Shaping a nanobody against a GreA/GreB C-terminal domain protein

An arginine, long and positively charged, sits on a strand almost at the end of the target chain. It marks a site that also includes neighbouring strands and phenylalanine-bearing loops. The target is the transcription elongation factor GreA/GreB C-terminal domain-containing protein of Falsihalocynthiibacter arcticus. All structures and binding changes here are computed predictions, not observations.

Target sequence: MALRVSIILLYRRCRFFSGKFVVAFGAEVDVMAEDDTRRTFRIVGEDEADPAHGLIAPYSPLGDALLSAELGSIVEWRKPAGTVDLVIVAIRFP

Starting nanobody (VHH): QVQLVESGGGLVQAGGSLRLSCAASGSVSSIDSYGWYRQAPGKQRELVAAIDYEGNPLYADSVKGRFTLSRDNAKNTVYLQMNSLKPEDTAVYYCNVISKRQYWGQGTQVTVSS

Folding the sequences together gives this model.
């Protein structure tokens, strides 16, 4: 609990790091899979998480993979059926 | 394959303006985002601005309020309007597109004299 909160606060402070724009808490993120599937996720608090509607907790496998990833980079999403590579194609801070 | 042609760079006095253009050709239907990056001598390449397929822009803090990024989807072209230029804006500016991978232009020099 306390460790998770501290990690979230650290990610909130790093929206723009070393001349790079990165996924941070509260960001809306568009990703592209190799099969041309485009998905939109938003990094939200644990109590607001709803993976079926793209609302992802920071500590989840997908949330952890997305946080601090820079625009244009590739991240791995570990799913039960296997690992999927996702390209970060857009980042928004609504 | 996506090819990028940058234009609009040059020499300008501090306080002046320049407009950079980047035209994309090839497999353009797969482009999600355009961006401009810059690299000054001895420094790492840094993001200046990016714009997603819905037209939502994203700017580095150092250029907010001075630079404006826009895209013309009919021409597959992105524009960076740079106003109130400072000597620290001197760099090679690179156009970037993101689809299933990143594509980069050759770069265009912007030099701001004091």
């Amino acid at each position: 609990m306390a460790l998770r909160v501290s990690i979230i606060l650290l990610y909130r402070r790093c929206r723009f790091f070393s001349g790079k724009f990165v996924v941070a808490f509260g960001a809306e993120v568009d990703v592209m899979a190799e099969d041309d599937t485009r998905r939109t996720f938003r990094i939200v608090g644990e109590d607001e998480a709803d993976p079926a509607h793209g609302l992802i907790a920071p500590y989840s496998p997908l949330g952890d993979a997305l946080l601090s990833a820079e625009l244009g980079s590739i991240v791995e999403w570990r799913k039960p059926a296997g690992t999927v590579d996702l390209v970060i194609v857009a980042i928004r801070f609504p | 394959q996506v090819q990028l042609v940058e234009s609009g760079g040059g020499l300008v006095q501090a306080g002046g303006s320049l407009r950079l253009s980047c035209a994309a050709s090839g497999s353009v239907s797969s482009i999600d985002s355009y961006g401009w990056y810059r690299q000054a001598p001895g420094k790492q390449r840094e993001l200046v601005a990016a714009i997603d397929y819905e037209g939502n822009p994203l700017y580095a803090d150092s250029v907010k309020g001075r630079f404006t990024l826009s895209r013309d989807n009919a021409k597959n072209t992105v524009y960076l309007q740079m106003n109130s230029l400072k000597p620290e804006d001197t760099a090679v500016y690179y156009c970037n597109v993101i689809s299933k991978r990143q594509y980069w232009g050759q770069g265009t020099q912007v030099t701001v004299s004091s």

Numbering runs sequentially along each chain, not by an antibody scheme. Every replacement is made in the nanobody and compared with the baseline, the best design so far.

Round 1. Problem: What does Q102E do in CDR3? Solution: Predicted binding is greatly reduced. Gln102 rests against target Gly72 and hydrogen-bonds to its backbone, while the variant has no reliable pose. Glutamate adds charge and lacks the amide hydrogen-bond donor, which may matter here.

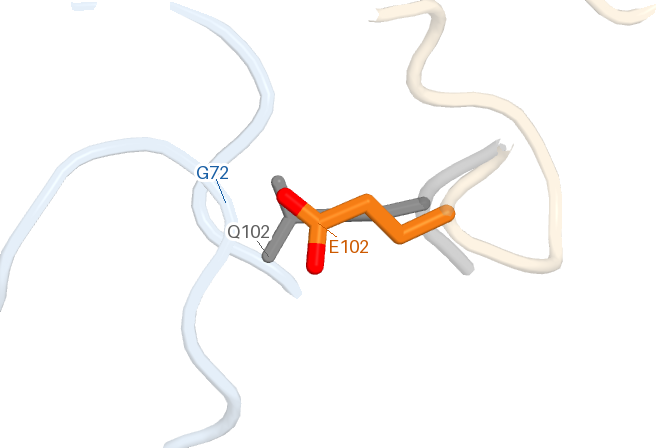
Q102E near target Gly72, overlaid on the baseline pose, with the old side chain gray, the new one orange and target residues blue. Each close-up shows one of several predicted models, with close polar atoms joined by dashes; only those that persist from model to model count as bonds in the text.

Round 2. Problem: How does N56D fare in CDR2? Solution: It underperforms badly in silico. Asn56 lies against target Arg92, so an acid might seem a natural partner, yet the variant cannot be placed with confidence. The contacts do not explain why.

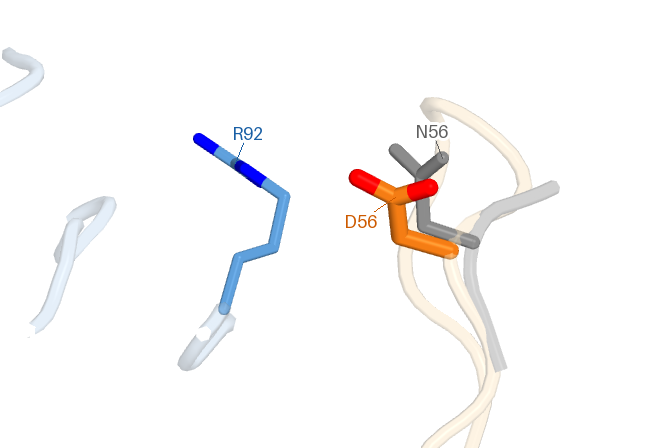
N56D beside target Arg92, overlaid on the baseline pose.

Round 3. Problem: What follows from L58W, also in CDR2? Solution: Predicted binding is much weaker. Leu58 packs against target Phe21, and with tryptophan no dependable pose emerges. The large ring may be too bulky.

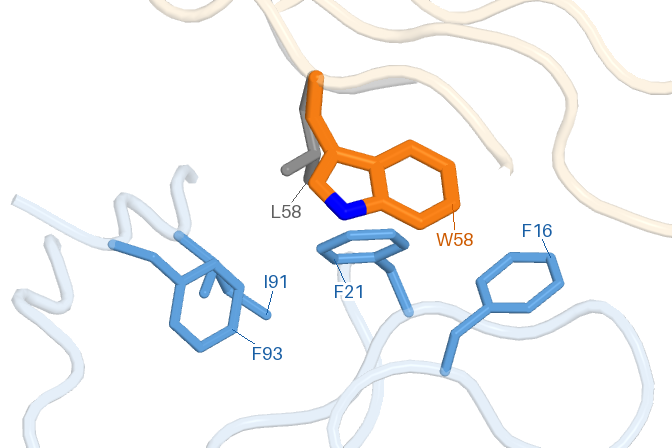
L58W among target Phe16, Phe21, Ile91 and Phe93, overlaid on the baseline pose.

Round 4. Problem: How does S33I/Y59M, spanning CDR1 and CDR2, compare? Solution: The pair is predicted to be very damaging, and its pose is uncertain. Ser33 hydrogen-bonds to the backbone of target Val89, which an isoleucine side chain cannot do, while Tyr59 only grazes target Phe21. Neither replacement is tested alone.

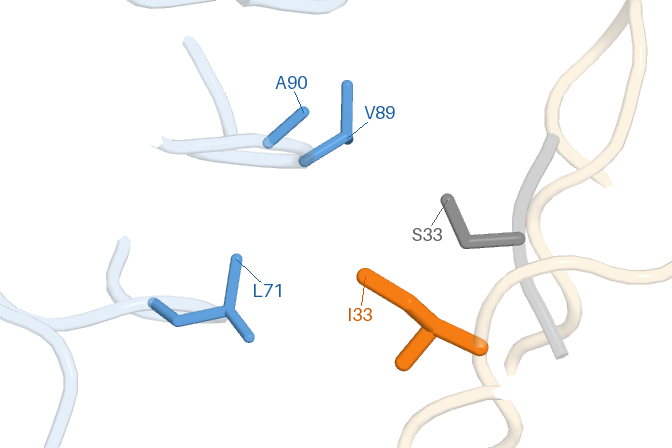
S33I near target Leu71, Val89 and Ala90.

Round 5. Problem: What about L58I, which swaps leucine for its isomer? Solution: Predicted binding is sharply reduced. Leucine's contact with target Phe21 gives way to an unresolved pose. Size is unchanged, so branching next to the backbone may be the difficulty.

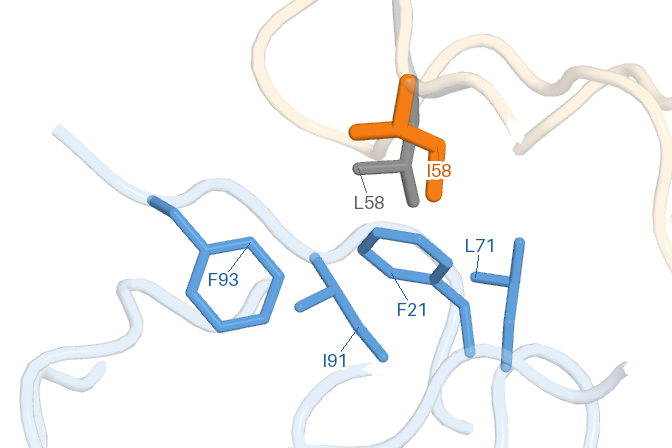
L58I among target Phe21, Leu71, Ile91 and Phe93, overlaid on the baseline pose.

Round 6. Problem: What happens with the smaller side chain of N56S? Solution: The variant underperforms in silico and has no trustworthy pose. Serine may be too short to reproduce asparagine's contact with target Arg92.

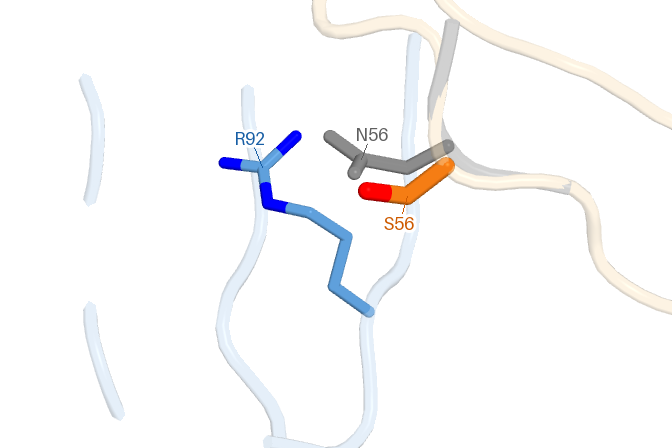
N56S beside target Arg92, overlaid on the baseline pose.

Round 7. Problem: What comes of D52T/Y59S in CDR2? Solution: Predicted binding is far weaker, with no settled pose. Neutral threonine cannot make Asp52's salt bridge to target Arg92, and serine removes a ring that brushes target Phe21. The lost bridge is a plausible cause, but is not isolated.

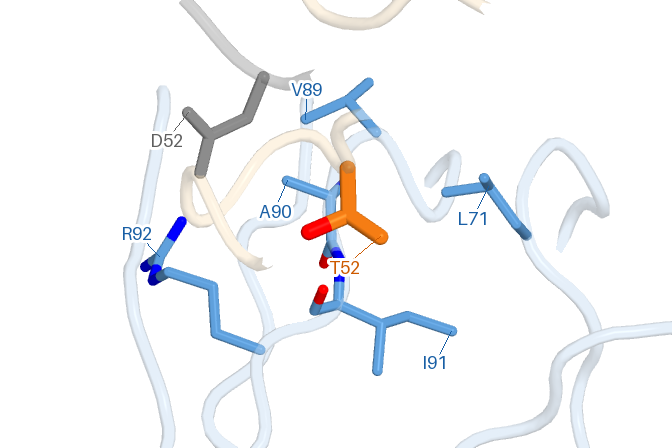
D52T near target Leu71, Val89 and Arg92, overlaid on the baseline pose.

Round 8. Problem: How does the polar replacement L58N fare? Solution: Predicted binding is greatly improved, and this becomes the baseline. Asn58 keeps the packing against target Phe21 and adds a hydrogen bond to target Arg15. Nanobody Leu47, Ala50 and Asp52 also gain packing against target Phe16, Phe21 and Arg92, respectively. A compact amide seems to suit this partly aromatic, partly polar spot, offering a bond that leucine, isoleucine and tryptophan are poorly equipped to make.

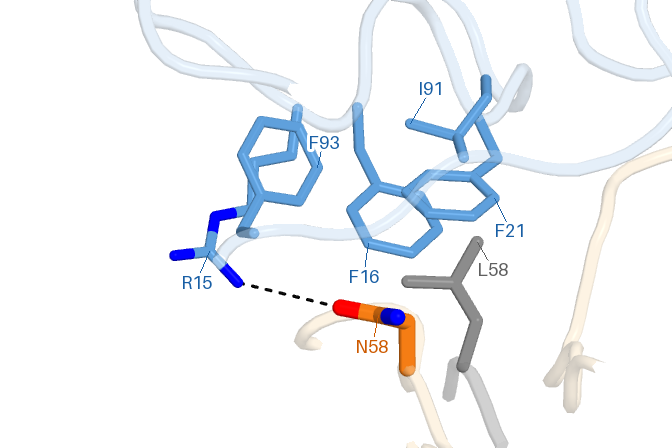
L58N with target Arg15, Phe16, Phe21, Ile91 and Phe93.

Round 9. Problem: What does S33N/Y59F change? Solution: The pair is predicted to be tolerated, without advantage, and is not kept. Asn33 trades serine's hydrogen bond to target Val89 for packing against target Leu71. Phe59 grazes target Phe16, as Tyr59 now does. The serine bond therefore looks replaceable.

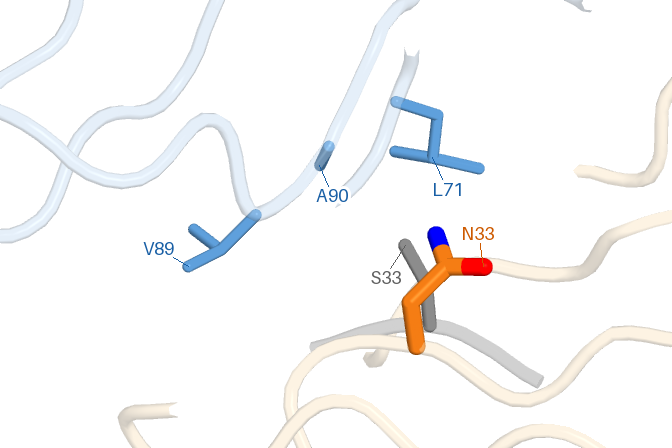
S33N near target Leu71, Val89 and Ala90.

Round 10. Problem: How does Y59R/I98Y, spanning CDR2 and CDR3, perform? Solution: It underperforms severely in silico and cannot be reliably positioned. Ile98 nestles against target Leu71, Gly72 and Val89, where tyrosine may be too large. Arg59, which puts a charge in place of a light touch on target Phe16, could also contribute.

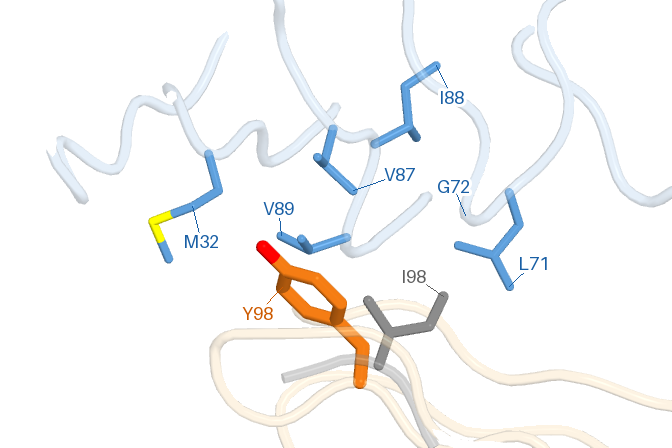
I98Y near target Leu71, Gly72 and Val89, overlaid on the baseline pose.

Round 11. Problem: What is the effect of D52W? Solution: Predicted binding is essentially unchanged, so the baseline stands. The pose, however, is different. Asp52's packing and salt bridge with target Arg92 disappear. Trp52 instead lies against target Met32, Ala33, Glu34, Ile74, Asp85, Leu86 and Val87, hydrogen-bonding to the Ala33 backbone. A similar outcome can thus hide another way of docking.

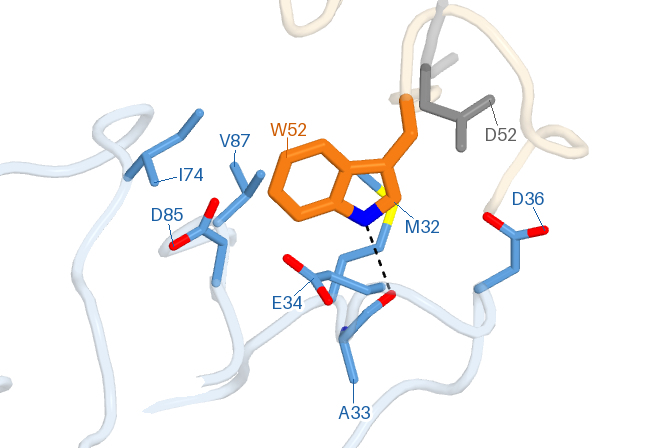
D52W near target Met32, Ala33, Glu34 and Val87, with the old nanobody overlaid on the new pose.

Round 12. Problem: What does the long, basic side chain of N56R bring? Solution: Predicted binding is weaker. Asn56 only skims target Arg92 in this baseline, whereas Arg56 packs against it and brings positive charges together. Repulsion may contribute, although acidic and neutral replacements also lose here.

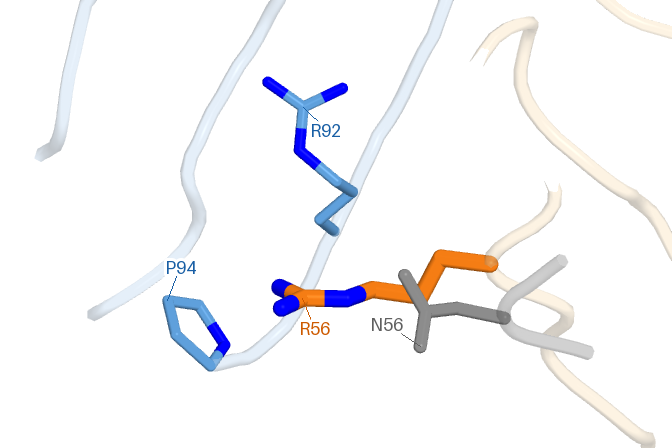
N56R near target Arg92 and Pro94.

Round 13. Problem: How does E54R/P57A in CDR2 compare? Solution: It outperforms the baseline in silico and replaces it. Glu54 hardly reaches target Arg92, while Arg54 packs against it despite their like charges. Neither proline nor alanine at 57 makes a steady target contact. Arginine stacking or a more flexible loop might help, but the two replacements cannot be credited separately.

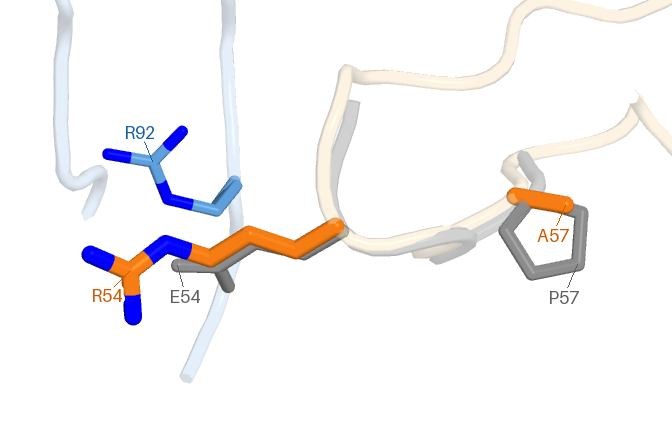
E54R/P57A with target Arg92.

Round 14. Problem: What does the isomer swap I98L do? Solution: Predicted binding is reduced. Leu98 touches the same target residues as isoleucine, Leu71, Gly72 and Val89, and nanobody Lys100 even gains packing against target Met32. These contacts do not account for the loss, though isoleucine's shape may fit more closely.

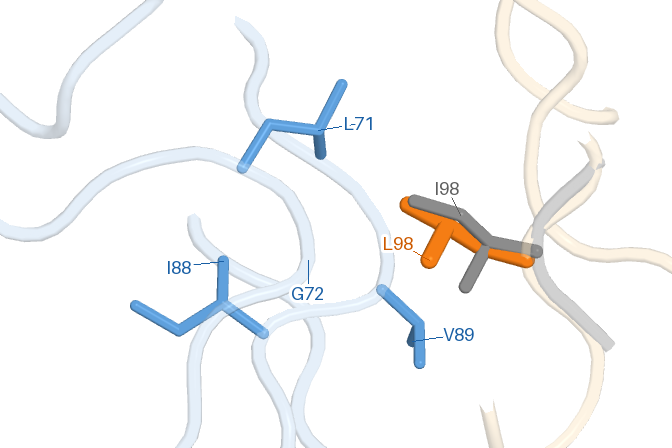
I98L against target Leu71, Gly72, Ile88 and Val89.

Round 15. Problem: What follows from N58S/I98T? Solution: The combination is predicted to be highly damaging. Ser58 still touches target Phe21 but loses the hydrogen bond to target Arg15. Thr98 packs and hydrogen-bonds at target Gly72 but gives up Leu71 and Val89. The pose shifts, breaking the nanobody's Asp32 salt bridge to target Arg38, Ser33 bond to target Val89 and Glu46 packing on target Gly19. Nanobody Tyr37 gains a bond to target Glu70, and Asp52 gains packing on target Leu71 and Ala90, apparently without compensating. Either replacement could be responsible.

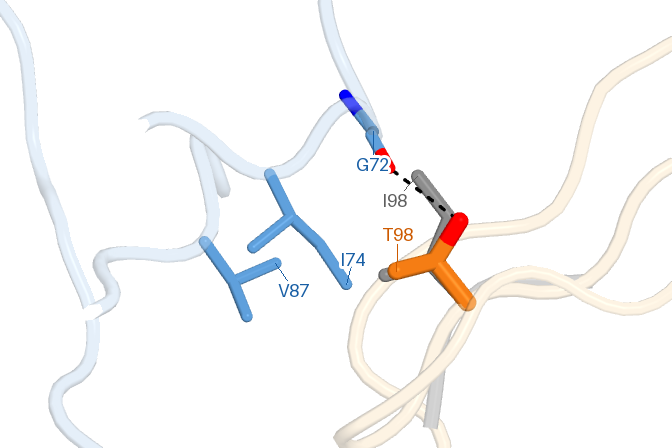
I98T near target Gly72, Ile74 and Val87, with the old nanobody overlaid on the new pose.

Round 16. Problem: How does V28I in CDR1 fare? Solution: Predicted binding is about the same, and the baseline stays. Neither side chain steadily contacts the target, which probably explains the indifference.

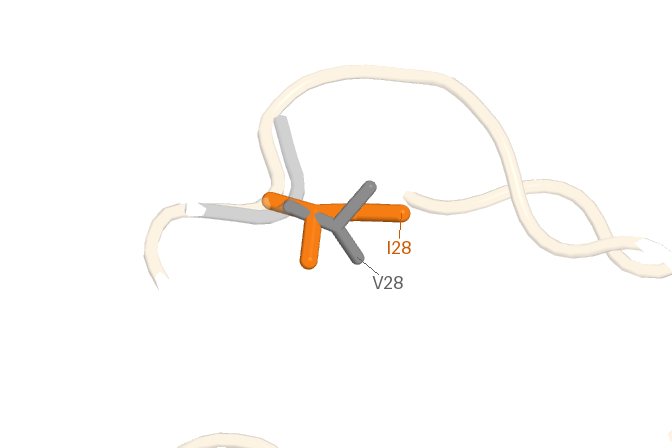
V28I, with no target residue close enough to draw.

Round 17. Problem: What does Y59T do? Solution: It is predicted to be tolerated but brings no gain, and is not kept. Threonine brushes target Phe16 just as tyrosine does, suggesting that the ring contributes little.

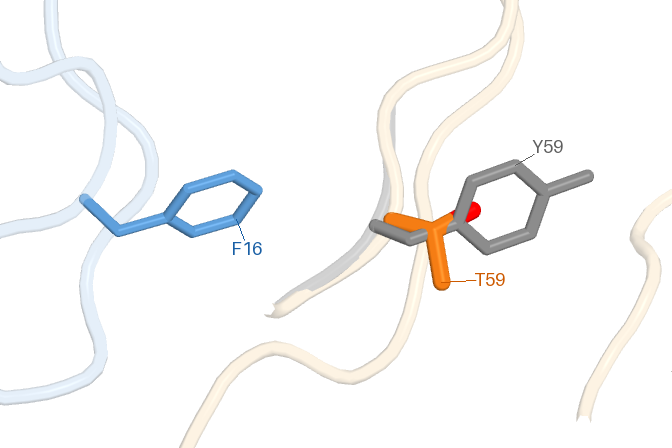
Y59T near target Phe16.

The best design overall comes from round 13 and carries E54R/P57A/L58N. Its predicted binding is far stronger than that of the starting nanobody, with moderate confidence in the modelled interface.

Final sequence: QVQLVESGGGLVQAGGSLRLSCAASGSVSSIDSYGWYRQAPGKQRELVAAIDYRGNANYADSVKGRFTLSRDNAKNTVYLQMNSLKPEDTAVYYCNVISKRQYWGQGTQVTVSS

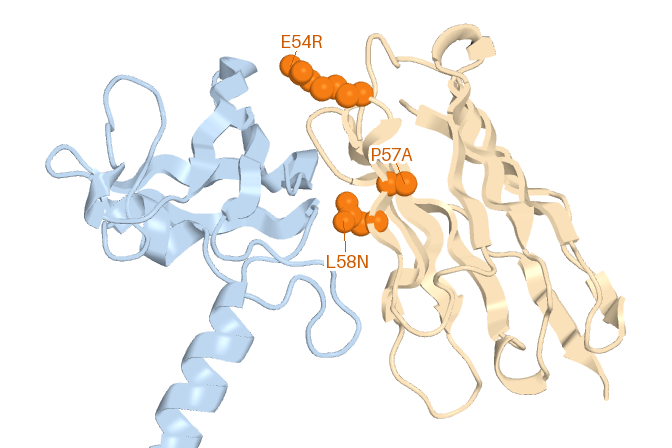
The final complex, with the target pale blue, the nanobody pale orange and side chains that differ from the start as orange spheres.

What does this target want? The predictions most clearly favor a compact amide at nanobody position 58, packing on target Phe21 while bonding to target Arg15. They favor isoleucine at 98, against target Leu71, Gly72 and Val89, and neutral glutamine at 102, by the Gly72 backbone. Around target Arg92, the preferred nanobody has aspartate at 52 for the salt bridge, asparagine at 56, and Arg54 together with Ala57.

Other modelled supports are never varied, so their preferences remain untested. Nanobody Asp32 and Lys100 form salt bridges with target Arg38 and Asp36, while Glu46, Leu47 and Ala50 cover the target loop holding Phe16, Gly19 and Phe21. Nanobody positions 28 and 59 accept some change, and 33 takes serine or, alongside Phe59, asparagine.

The predictions argue against tryptophan or isoleucine at 58, glutamate at 102, aspartate, serine or arginine at 56, and leucine at 98. Tyrosine or threonine at 98, isoleucine at 33 and threonine at 52 are suspect, though seen only in pairs. They also caution against choosing by charge alone: beside target Arg92, an added acid loses, while an added arginine is part of a pair that gains.